# Substitutions in a minibinder against acylphosphatase

The starting design is a 64-residue, three-helix minibinder that rests its second and third helices against an acylphosphatase from Gammaproteobacteria.

Target sequence: MAEQTIRAYISGKVQGVGFRAAVKTEAESRGITGYVKNLADGRVKVIASGDESGVEGLVMWLHKGPAQAKVENVEVGSVEGEKLEKFEIR

Starting binder sequence: ESDLERFERLAERAIASRDIELVEEALRLYIRIPLRYGPAALEGNRGRGERLHRRLIEIRQASR

Folding the sequences together gives this model.
């Protein structure tokens, strides 16, 4: 199966609501490596590498987020990236 | 039925819908198609992803 890497930027009420921890949990359940971090502009950035179905599922979940989040936009792009060995909160 | 054919059949109906499951189905296809077939596969459908996400937000806000 081809491995894919994407970069996502998530906007809305997405910081201070447990978003990064929830992303890590979802990514690990789908076999995805990469990282999630808060950005200074209020967005959350995700780098995710995994098989197509895992990446699809994670991106679909990002449109919802954890219960306390209010996701307003998810911007996704493909990136050529190094494979990380685990999923980290940064 | 191909993923693109299904997306094209569902997209405008989902955008006009109050059915969150229909909107989510269309959005899932919008996410899957470029991952599977490359970004050019949705070239004729540009803008529909933003409209689907916006519809999803509208439905969620109405349910509060």
């Amino acid at each position: 199966m081809a491995e894919q890497t994407i970069r996502a930027y998530i906007s809305g009420k997405v910081q201070g609501v447990g978003f990064r921890a929830a992303v890590k949990t979802e990514a690990e359940s789908r076999g995805i490596t990469g990282y999630v971090k808060n950005l200074a502009d209020g967005r959350v950035k995700v780098i995710a590498s995994g098989d197509e179905s895992g990446v699809e599922g994670l991106v679909m979940w990002l449109h919802k987020g954890p219960a306390q989040a209010k996701v307003e936009n998810v911007e996704v792009g493909s990136v050529e990236g190094e494979k990380l060995e685990k999923f980290e909160i940064r | 039925e191909s993923d693109l054919e299904r997306f094209e059949r569902l997209a405008e109906r989902a955008i006009a819908s109050r059915d969150i499951e229909l909107v989510e189905e269309a959005l899932r296809l919008y996410i899957r198609i470029p991952l599977r077939y490359g970004p050019a596969a949705l070239e004729g459908n540009r803008g529909r992803g933003e409209r689907l996400h916006r519809r999803l937000i509208e439905i969620r806000q109405a349910s509060r």

Binder helix 2 lies along a target helix. At its centre, Ile31 packs against target Glu56, Val59 and Met60, while binder Glu24, Arg32 and Arg36 form salt bridges with target Lys64, Glu56 and Glu52, respectively. From helix 3, binder His53 hydrogen-bonds to target His63 and to the backbone of target Glu72, on a neighbouring strand.

All structures and effects on binding described here are computed, not measured. Each variant is made from the running best, initially the starting design, and is compared with it.

## 1. I31S

The I31S variant is a far poorer predicted binder than the starting design. Isoleucine supplies a branched hydrocarbon that fits against target Val59, Met60 and Glu56. With serine, the model finds no reliable placement for the binder. A small polar side chain probably leaves this largely nonpolar patch uncovered.

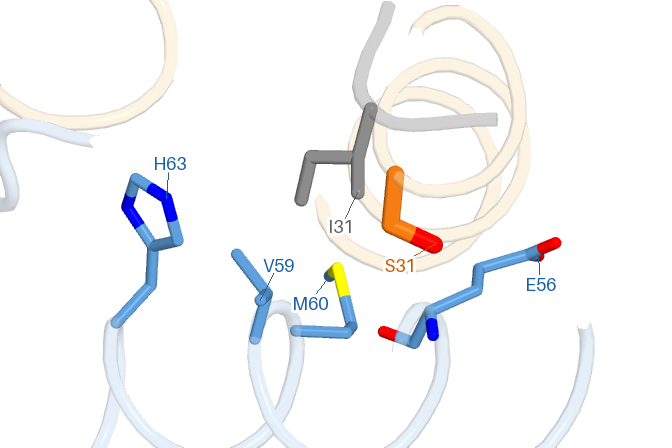
I31S overlaid on the earlier pose, with the old side chain in gray, the new one in orange and target Glu56, Val59, Met60 and His63 in blue. Dashes in these pictures mark polar contacts in a single prediction; some don't hold up in repeat predictions, and the text doesn't count them.

## 2. L35R

L35R is predicted to be severely damaging. One turn along helix 2 from Ile31, Leu35 rests against target Gln4, Val55 and Glu56, and its backbone hydrogen-bonds to Gln4. The variant yields no dependable complex, but a long, charged side chain is plausibly a poor replacement for compact nonpolar packing.

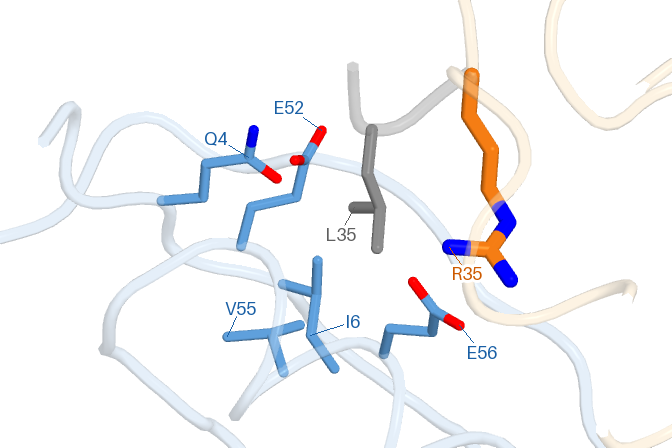
L35R overlaid on the earlier pose, with target Gln4, Ile6, Glu52, Val55 and Glu56.

## 3. R36Q

With R36Q, the design comes out far behind in the prediction. Arg36, near the end of helix 2, engages target Glu52 through packing, a salt bridge and a backbone hydrogen bond. Neutral glutamine cannot form the salt bridge, and the binder's position becomes uncertain. Positive charge may matter near this acidic part of the target.

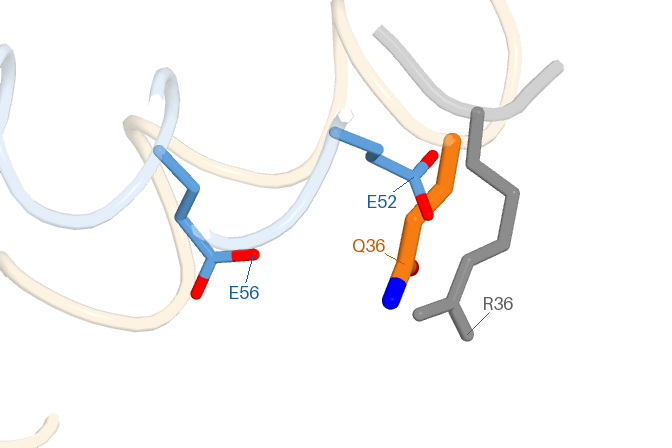
R36Q overlaid on the earlier pose, with target Glu52 and Glu56.

## 4. I57R

By the model, I57R makes the design much less likely to bind. Ile57, on helix 3, packs against target Glu72. Although arginine could in principle pair with that glutamate, no convincing complex emerges. The position seems to need compact packing more than a complementary charge.

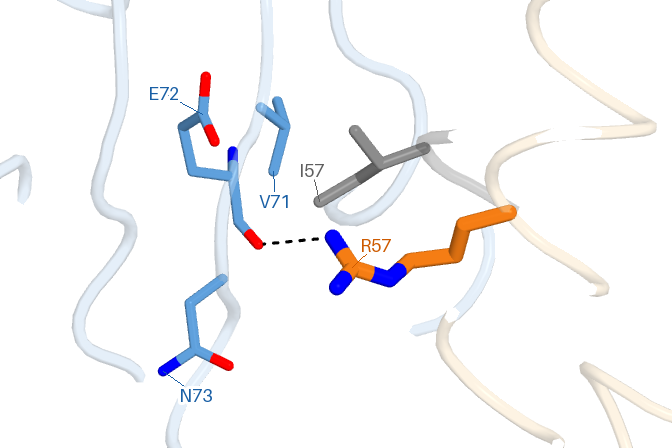
I57R beside target Val71, Glu72 and Asn73.

## 5. R36K

R36K gives a far better predicted binder, which becomes the running best. Lysine gives up arginine's hold on target Glu52 and makes no lasting target contact, and the whole binder shifts. Binder Arg28 moves from target Glu56 to Met60, binder Leu35 reaches target Ile6, and binder Arg54 meets target Asn73. Binder Leu27 and His53 lose their packing against target His63 and Glu72, respectively.

Breaking the salt bridge cannot be the whole explanation, since glutamine breaks it too. Lysine may preserve a useful positive charge while allowing the binder to settle differently.

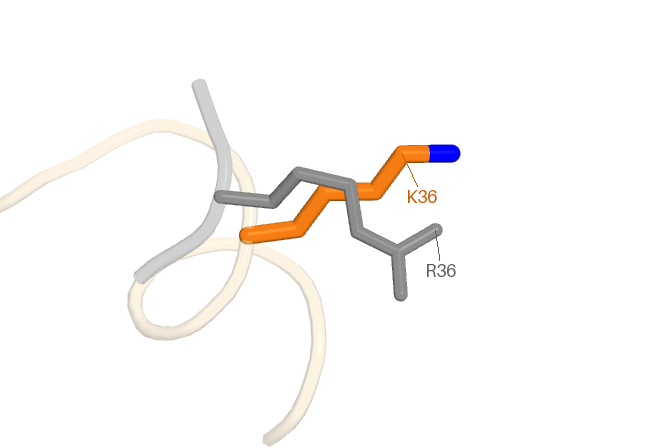
R36K, with the earlier binder overlaid on the variant's pose and no target residue near enough to draw.

## 6. R32M

The prediction for R32M, made with Lys36 in place, is that it is very harmful. Arg32 on helix 2 both packs against target Glu56 and forms a salt bridge with it. Methionine keeps a long side chain but lacks the charge, and the model cannot place the variant with confidence. This suggests that the charge pairing matters.

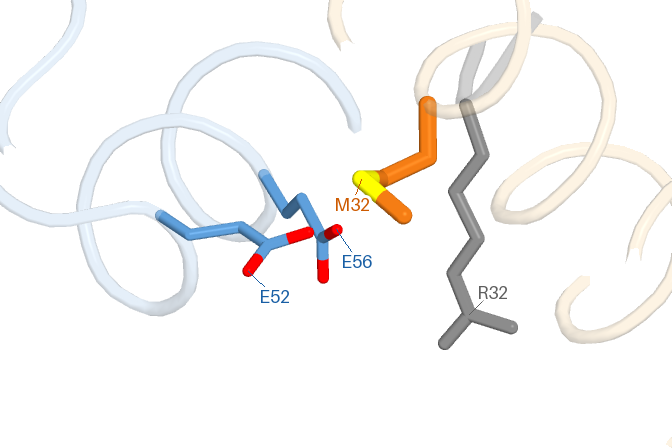
R32M beside target Glu52 and Glu56.

## 7. D3E

D3E is predicted to be harmless, with no clear gain, so the running best keeps Asp3. Neither acid makes a persistent target contact from this position on helix 1. Elsewhere, binder Arg28 regains its packing against target Glu56, to no evident effect.

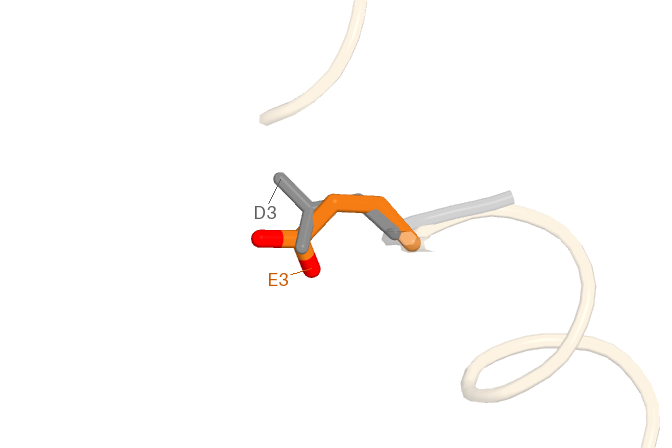
D3E, with no target residue near enough to draw.

## 8. G38V

The G38V variant falls far behind in the prediction. Gly38 lies in the loop after helix 2 and only grazes target Ser78. With valine, no well-defined complex is found. Glycine can adopt backbone angles that a branched residue resists, so the cost may lie in the shape of the loop.

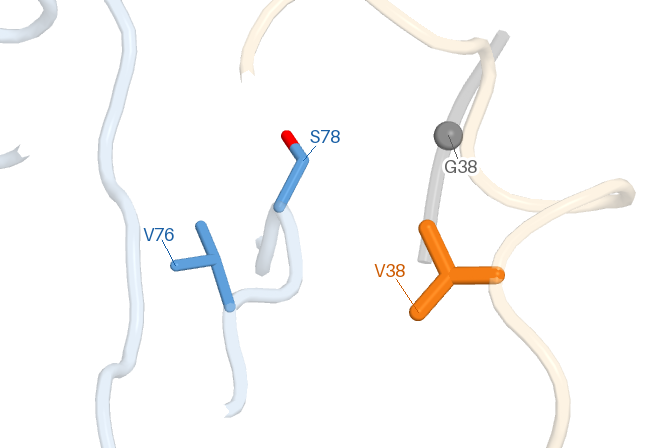
G38V overlaid on the earlier pose, with target Val76 and Ser78.

## 9. E24M

E24M produces a much poorer predicted binder. In the running best, Glu24 on helix 2 makes only glancing contact with target Met60. Another methionine might seem a natural partner, yet the variant has no reliable pose. So faint an original contact does not explain so large a loss.

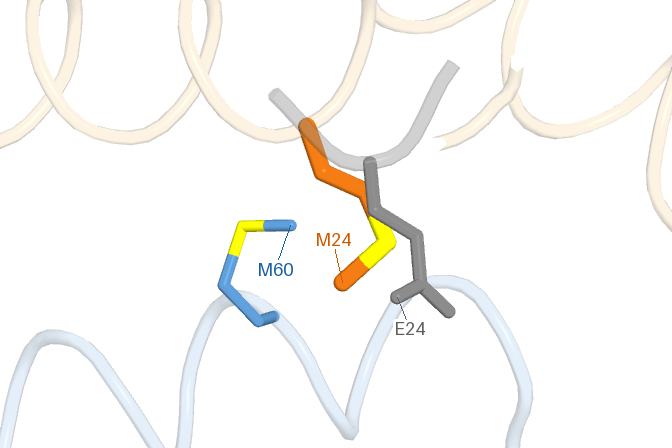
E24M beside target Met60.

## 10. I31L

I31L is predicted to be highly damaging. Leucine keeps isoleucine's contact with target Val59 and reaches Val76, but leaves Glu56 and Met60. The contacts that binder Arg28, Leu35 and Arg54 gained with R36K also vanish, while Arg28 returns to target Glu56 and binder Leu56 meets target His63. Taken with I31S, this suggests that the site needs isoleucine's shape as well as its nonpolar character.

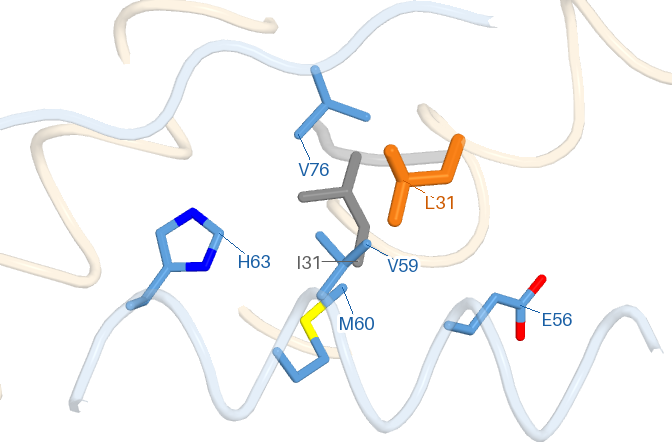
I31L among target Glu56, Val59, Met60, His63 and Val76.

## 11. P34E

A design carrying P34E is far less likely to bind, by the model. Pro34 on helix 2 packs against target Val76, which glutamate only brushes. Binder Leu27, Leu35 and His53 pick up contacts, but binder Ile57 loses target His63 and Val71, and binder Arg54 loses target Asn73. A negative charge may be unwelcome beside the target's nonpolar Val76 and acidic Glu75.

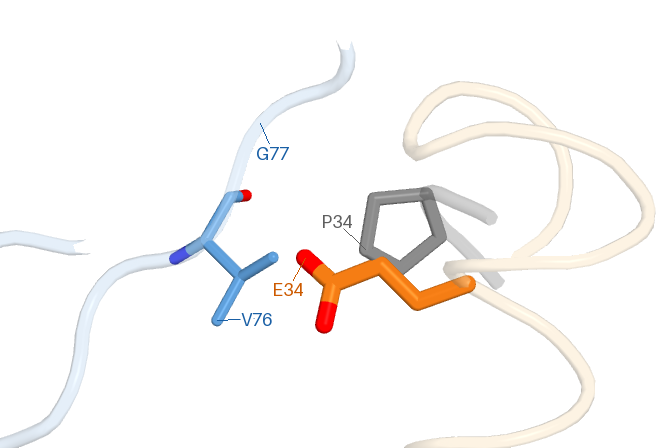
P34E beside target Val76 and Gly77.

## 12. Q61F

Q61F puts the design far behind in the prediction. Gln61, on helix 3, hydrogen-bonds to the backbone of target His63 and Lys64, where the target helix ends. A phenyl ring cannot replace those bonds, and the variant's placement is uncertain. Exposed backbone at a helix end probably calls for a polar partner.

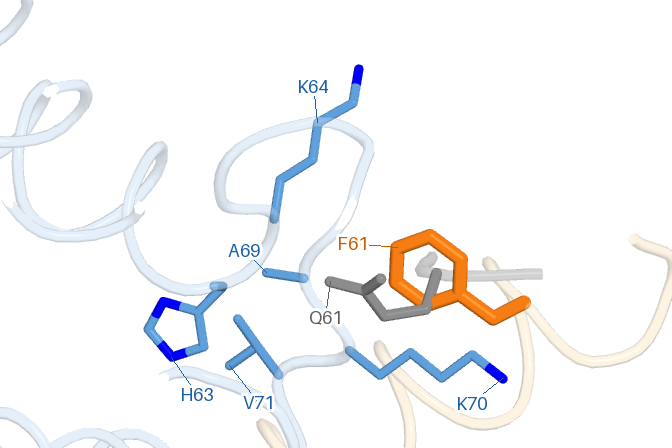
Q61F among target His63, Lys64, Ala69, Lys70 and Val71.

## 13. R18G

R18G is predicted to be strongly harmful. Arg18 sits in the loop before helix 2 and has no stable contact with the target, yet the variant gives no trustworthy complex. The contacts do not account for this. One possibility is that glycine loosens the binder's own fold.

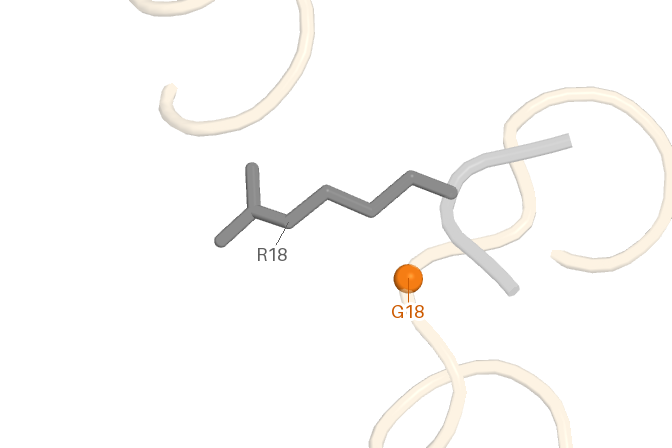
R18G, with no target residue near enough to draw.

## 14. R60Y

The R60Y variant comes out ahead in the prediction and becomes the running best. Arg60 on helix 3 hydrogen-bonds to the backbone of target Met60, whereas tyrosine packs across target Met60, His63 and Lys64. A broad ring appears to suit this face of the target helix. Binder Leu27 also regains target His63, and binder Gln61 and Arg64 add hydrogen bonds to the backbone of target Val71 and Ala67, respectively.

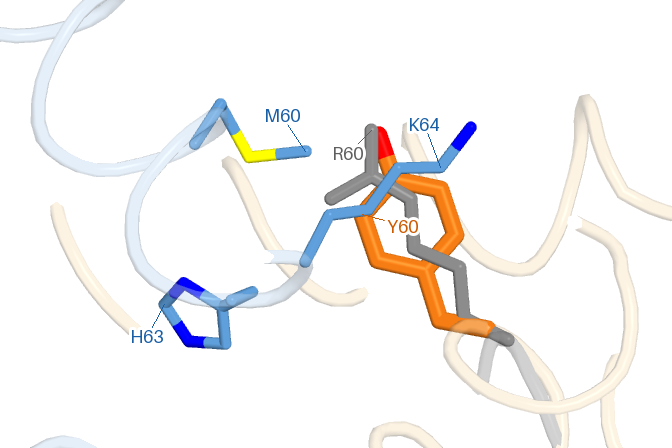
R60Y beside target Met60, His63 and Lys64.

## 15. P34Q

Added to R36K/R60Y, P34Q is predicted to be advantageous and is carried forward. Glutamine keeps the packing against target Val76 and adds a hydrogen bond to its backbone. Binder Ile31 gains target His63 and binder Leu35 gains target Val76 and Gly77, while binder Arg54 and Ile57 release target Asn73 and Glu72.

The comparison with P34E is useful, although that variant lacks Tyr60. The two side chains are similar in size, but glutamine is neutral and can donate a hydrogen bond, which probably suits it to the target strand.

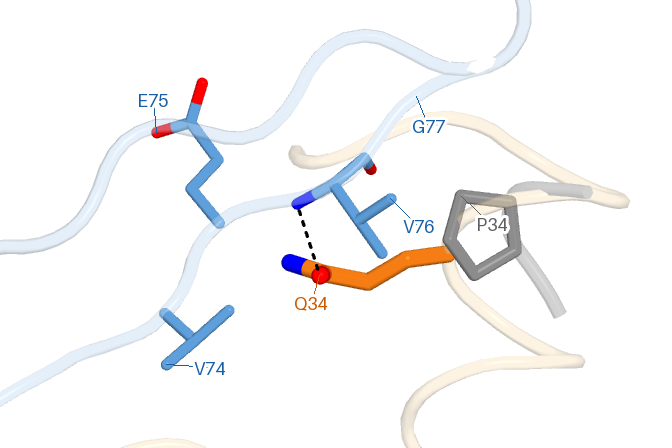
P34Q beside target Val74, Glu75, Val76 and Gly77.

## 16. L35R

Made on the current running best, L35R gives a poorer predicted binder. Leu35 now packs against target Ile6, Val76 and Gly77. Arginine retains Ile6 and hydrogen-bonds to target Gln4 and, through its backbone, Ser78. These polar contacts apparently do not repay the lost packing. The penalty is milder than in the starting design, but leucine is favored in both settings.

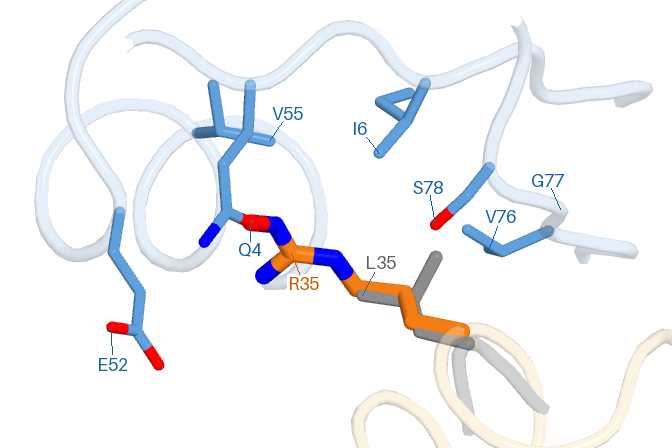
L35R among target Gln4, Ile6, Glu52, Val55, Val76, Gly77 and Ser78.

## 17. E21R

E21R comes out about level in the prediction and is not carried forward. Neither glutamate nor arginine holds a target contact from this site early in helix 2, which is probably why even a reversal of charge makes little difference.

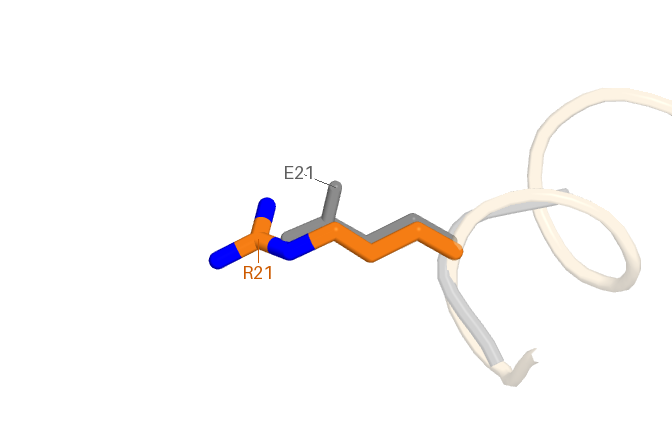
E21R, with no target residue near enough to draw.

## 18. L35I

L35I is predicted to be tolerated, and the running best keeps Leu35. Isoleucine preserves the packing against target Ile6 and Val76, though not Gly77. Binder Arg28 loses its contacts with target Glu56 and Met60, while binder Arg32 and Ile57 gain packing against target Glu56 and Glu72. Unlike binder position 31, this site appears to accept either isomer.

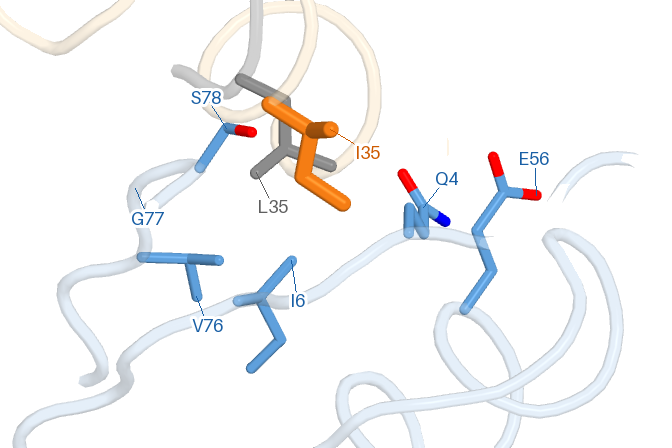
L35I among target Gln4, Ile6, Glu56, Val76, Gly77 and Ser78.

## 19. Y60E

With Y60E, the design is much less likely to bind, by the model. Glutamate packs against target Lys64 and forms a salt bridge with it, but gives up the ring's contacts with target Met60 and His63. The binder shifts, so that its Glu24 also pairs with target Lys64 and its His53 engages target Val71. Meanwhile, binder Arg28 loses its salt bridge to target Glu56, Ile31 its packing against target His63, and Gln34 its hydrogen bond to target Val76. New charge pairs seem a poor exchange for aromatic packing here.

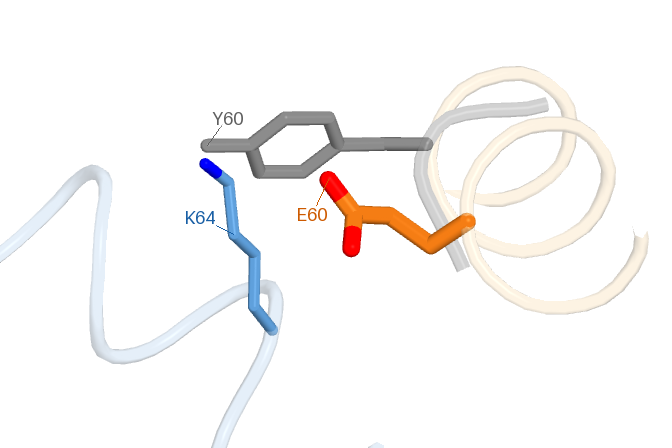
Y60E beside target Lys64, with the earlier binder overlaid on the variant's pose.

## The final design and what the target favors

The best design overall is P34Q/R36K/R60Y, a far better predicted binder than the starting design, with a confidently modelled interface.

Final binder sequence: ESDLERFERLAERAIASRDIELVEEALRLYIRIQLKYGPAALEGNRGRGERLHRRLIEIYQASR

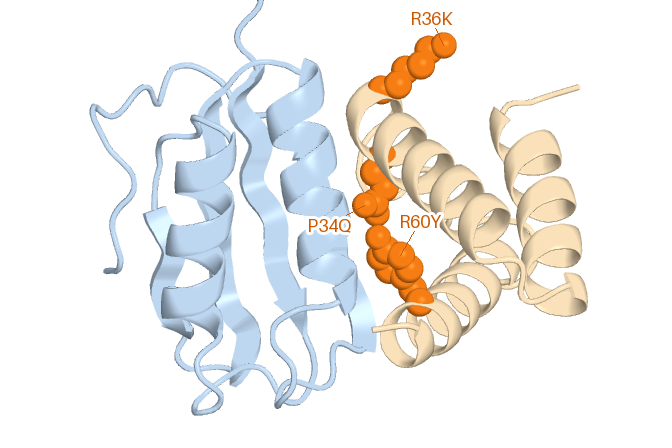
The whole final complex, with the target in pale blue, the binder in pale orange and the side chains that differ from the start as orange spheres.

The predictions favor a binder that covers target Val59, Met60 and His63 with well-fitted nonpolar surfaces. Binder Ile31 is central, supported by Leu27 and the aromatic ring of Tyr60. Against the target strands, they favor leucine or isoleucine at binder position 35, facing target Ile6 and Val76, and isoleucine over arginine at binder position 57, beside target Val71.

Around this core, the favored polar side chains often meet the target's backbone: binder Gln34 at target Val76, binder Gln61 at target Lys64 and Val71, and binder Arg64 along the loop after the target helix. Binder His53 hydrogen-bonds to target His63 and Asn73. The roles of binder Leu27, His53 and Arg64 rest on modelled contacts alone, since no variant changes them. Positive charge is favored on helix 2, with Arg32 paired to target Glu56 and lysine preferred at binder position 36 despite its lack of a lasting contact.

The predictions argue against shrinking or reshaping binder Ile31, placing arginine at binder positions 35 or 57, placing glutamate at 34 or 60, neutralizing 32 or 36, and exchanging Gln61 for a nonpolar ring. They also favor keeping binder Arg18, Glu24 and Gly38, where the substitutions tried are very costly even though the original residues touch the target little or not at all.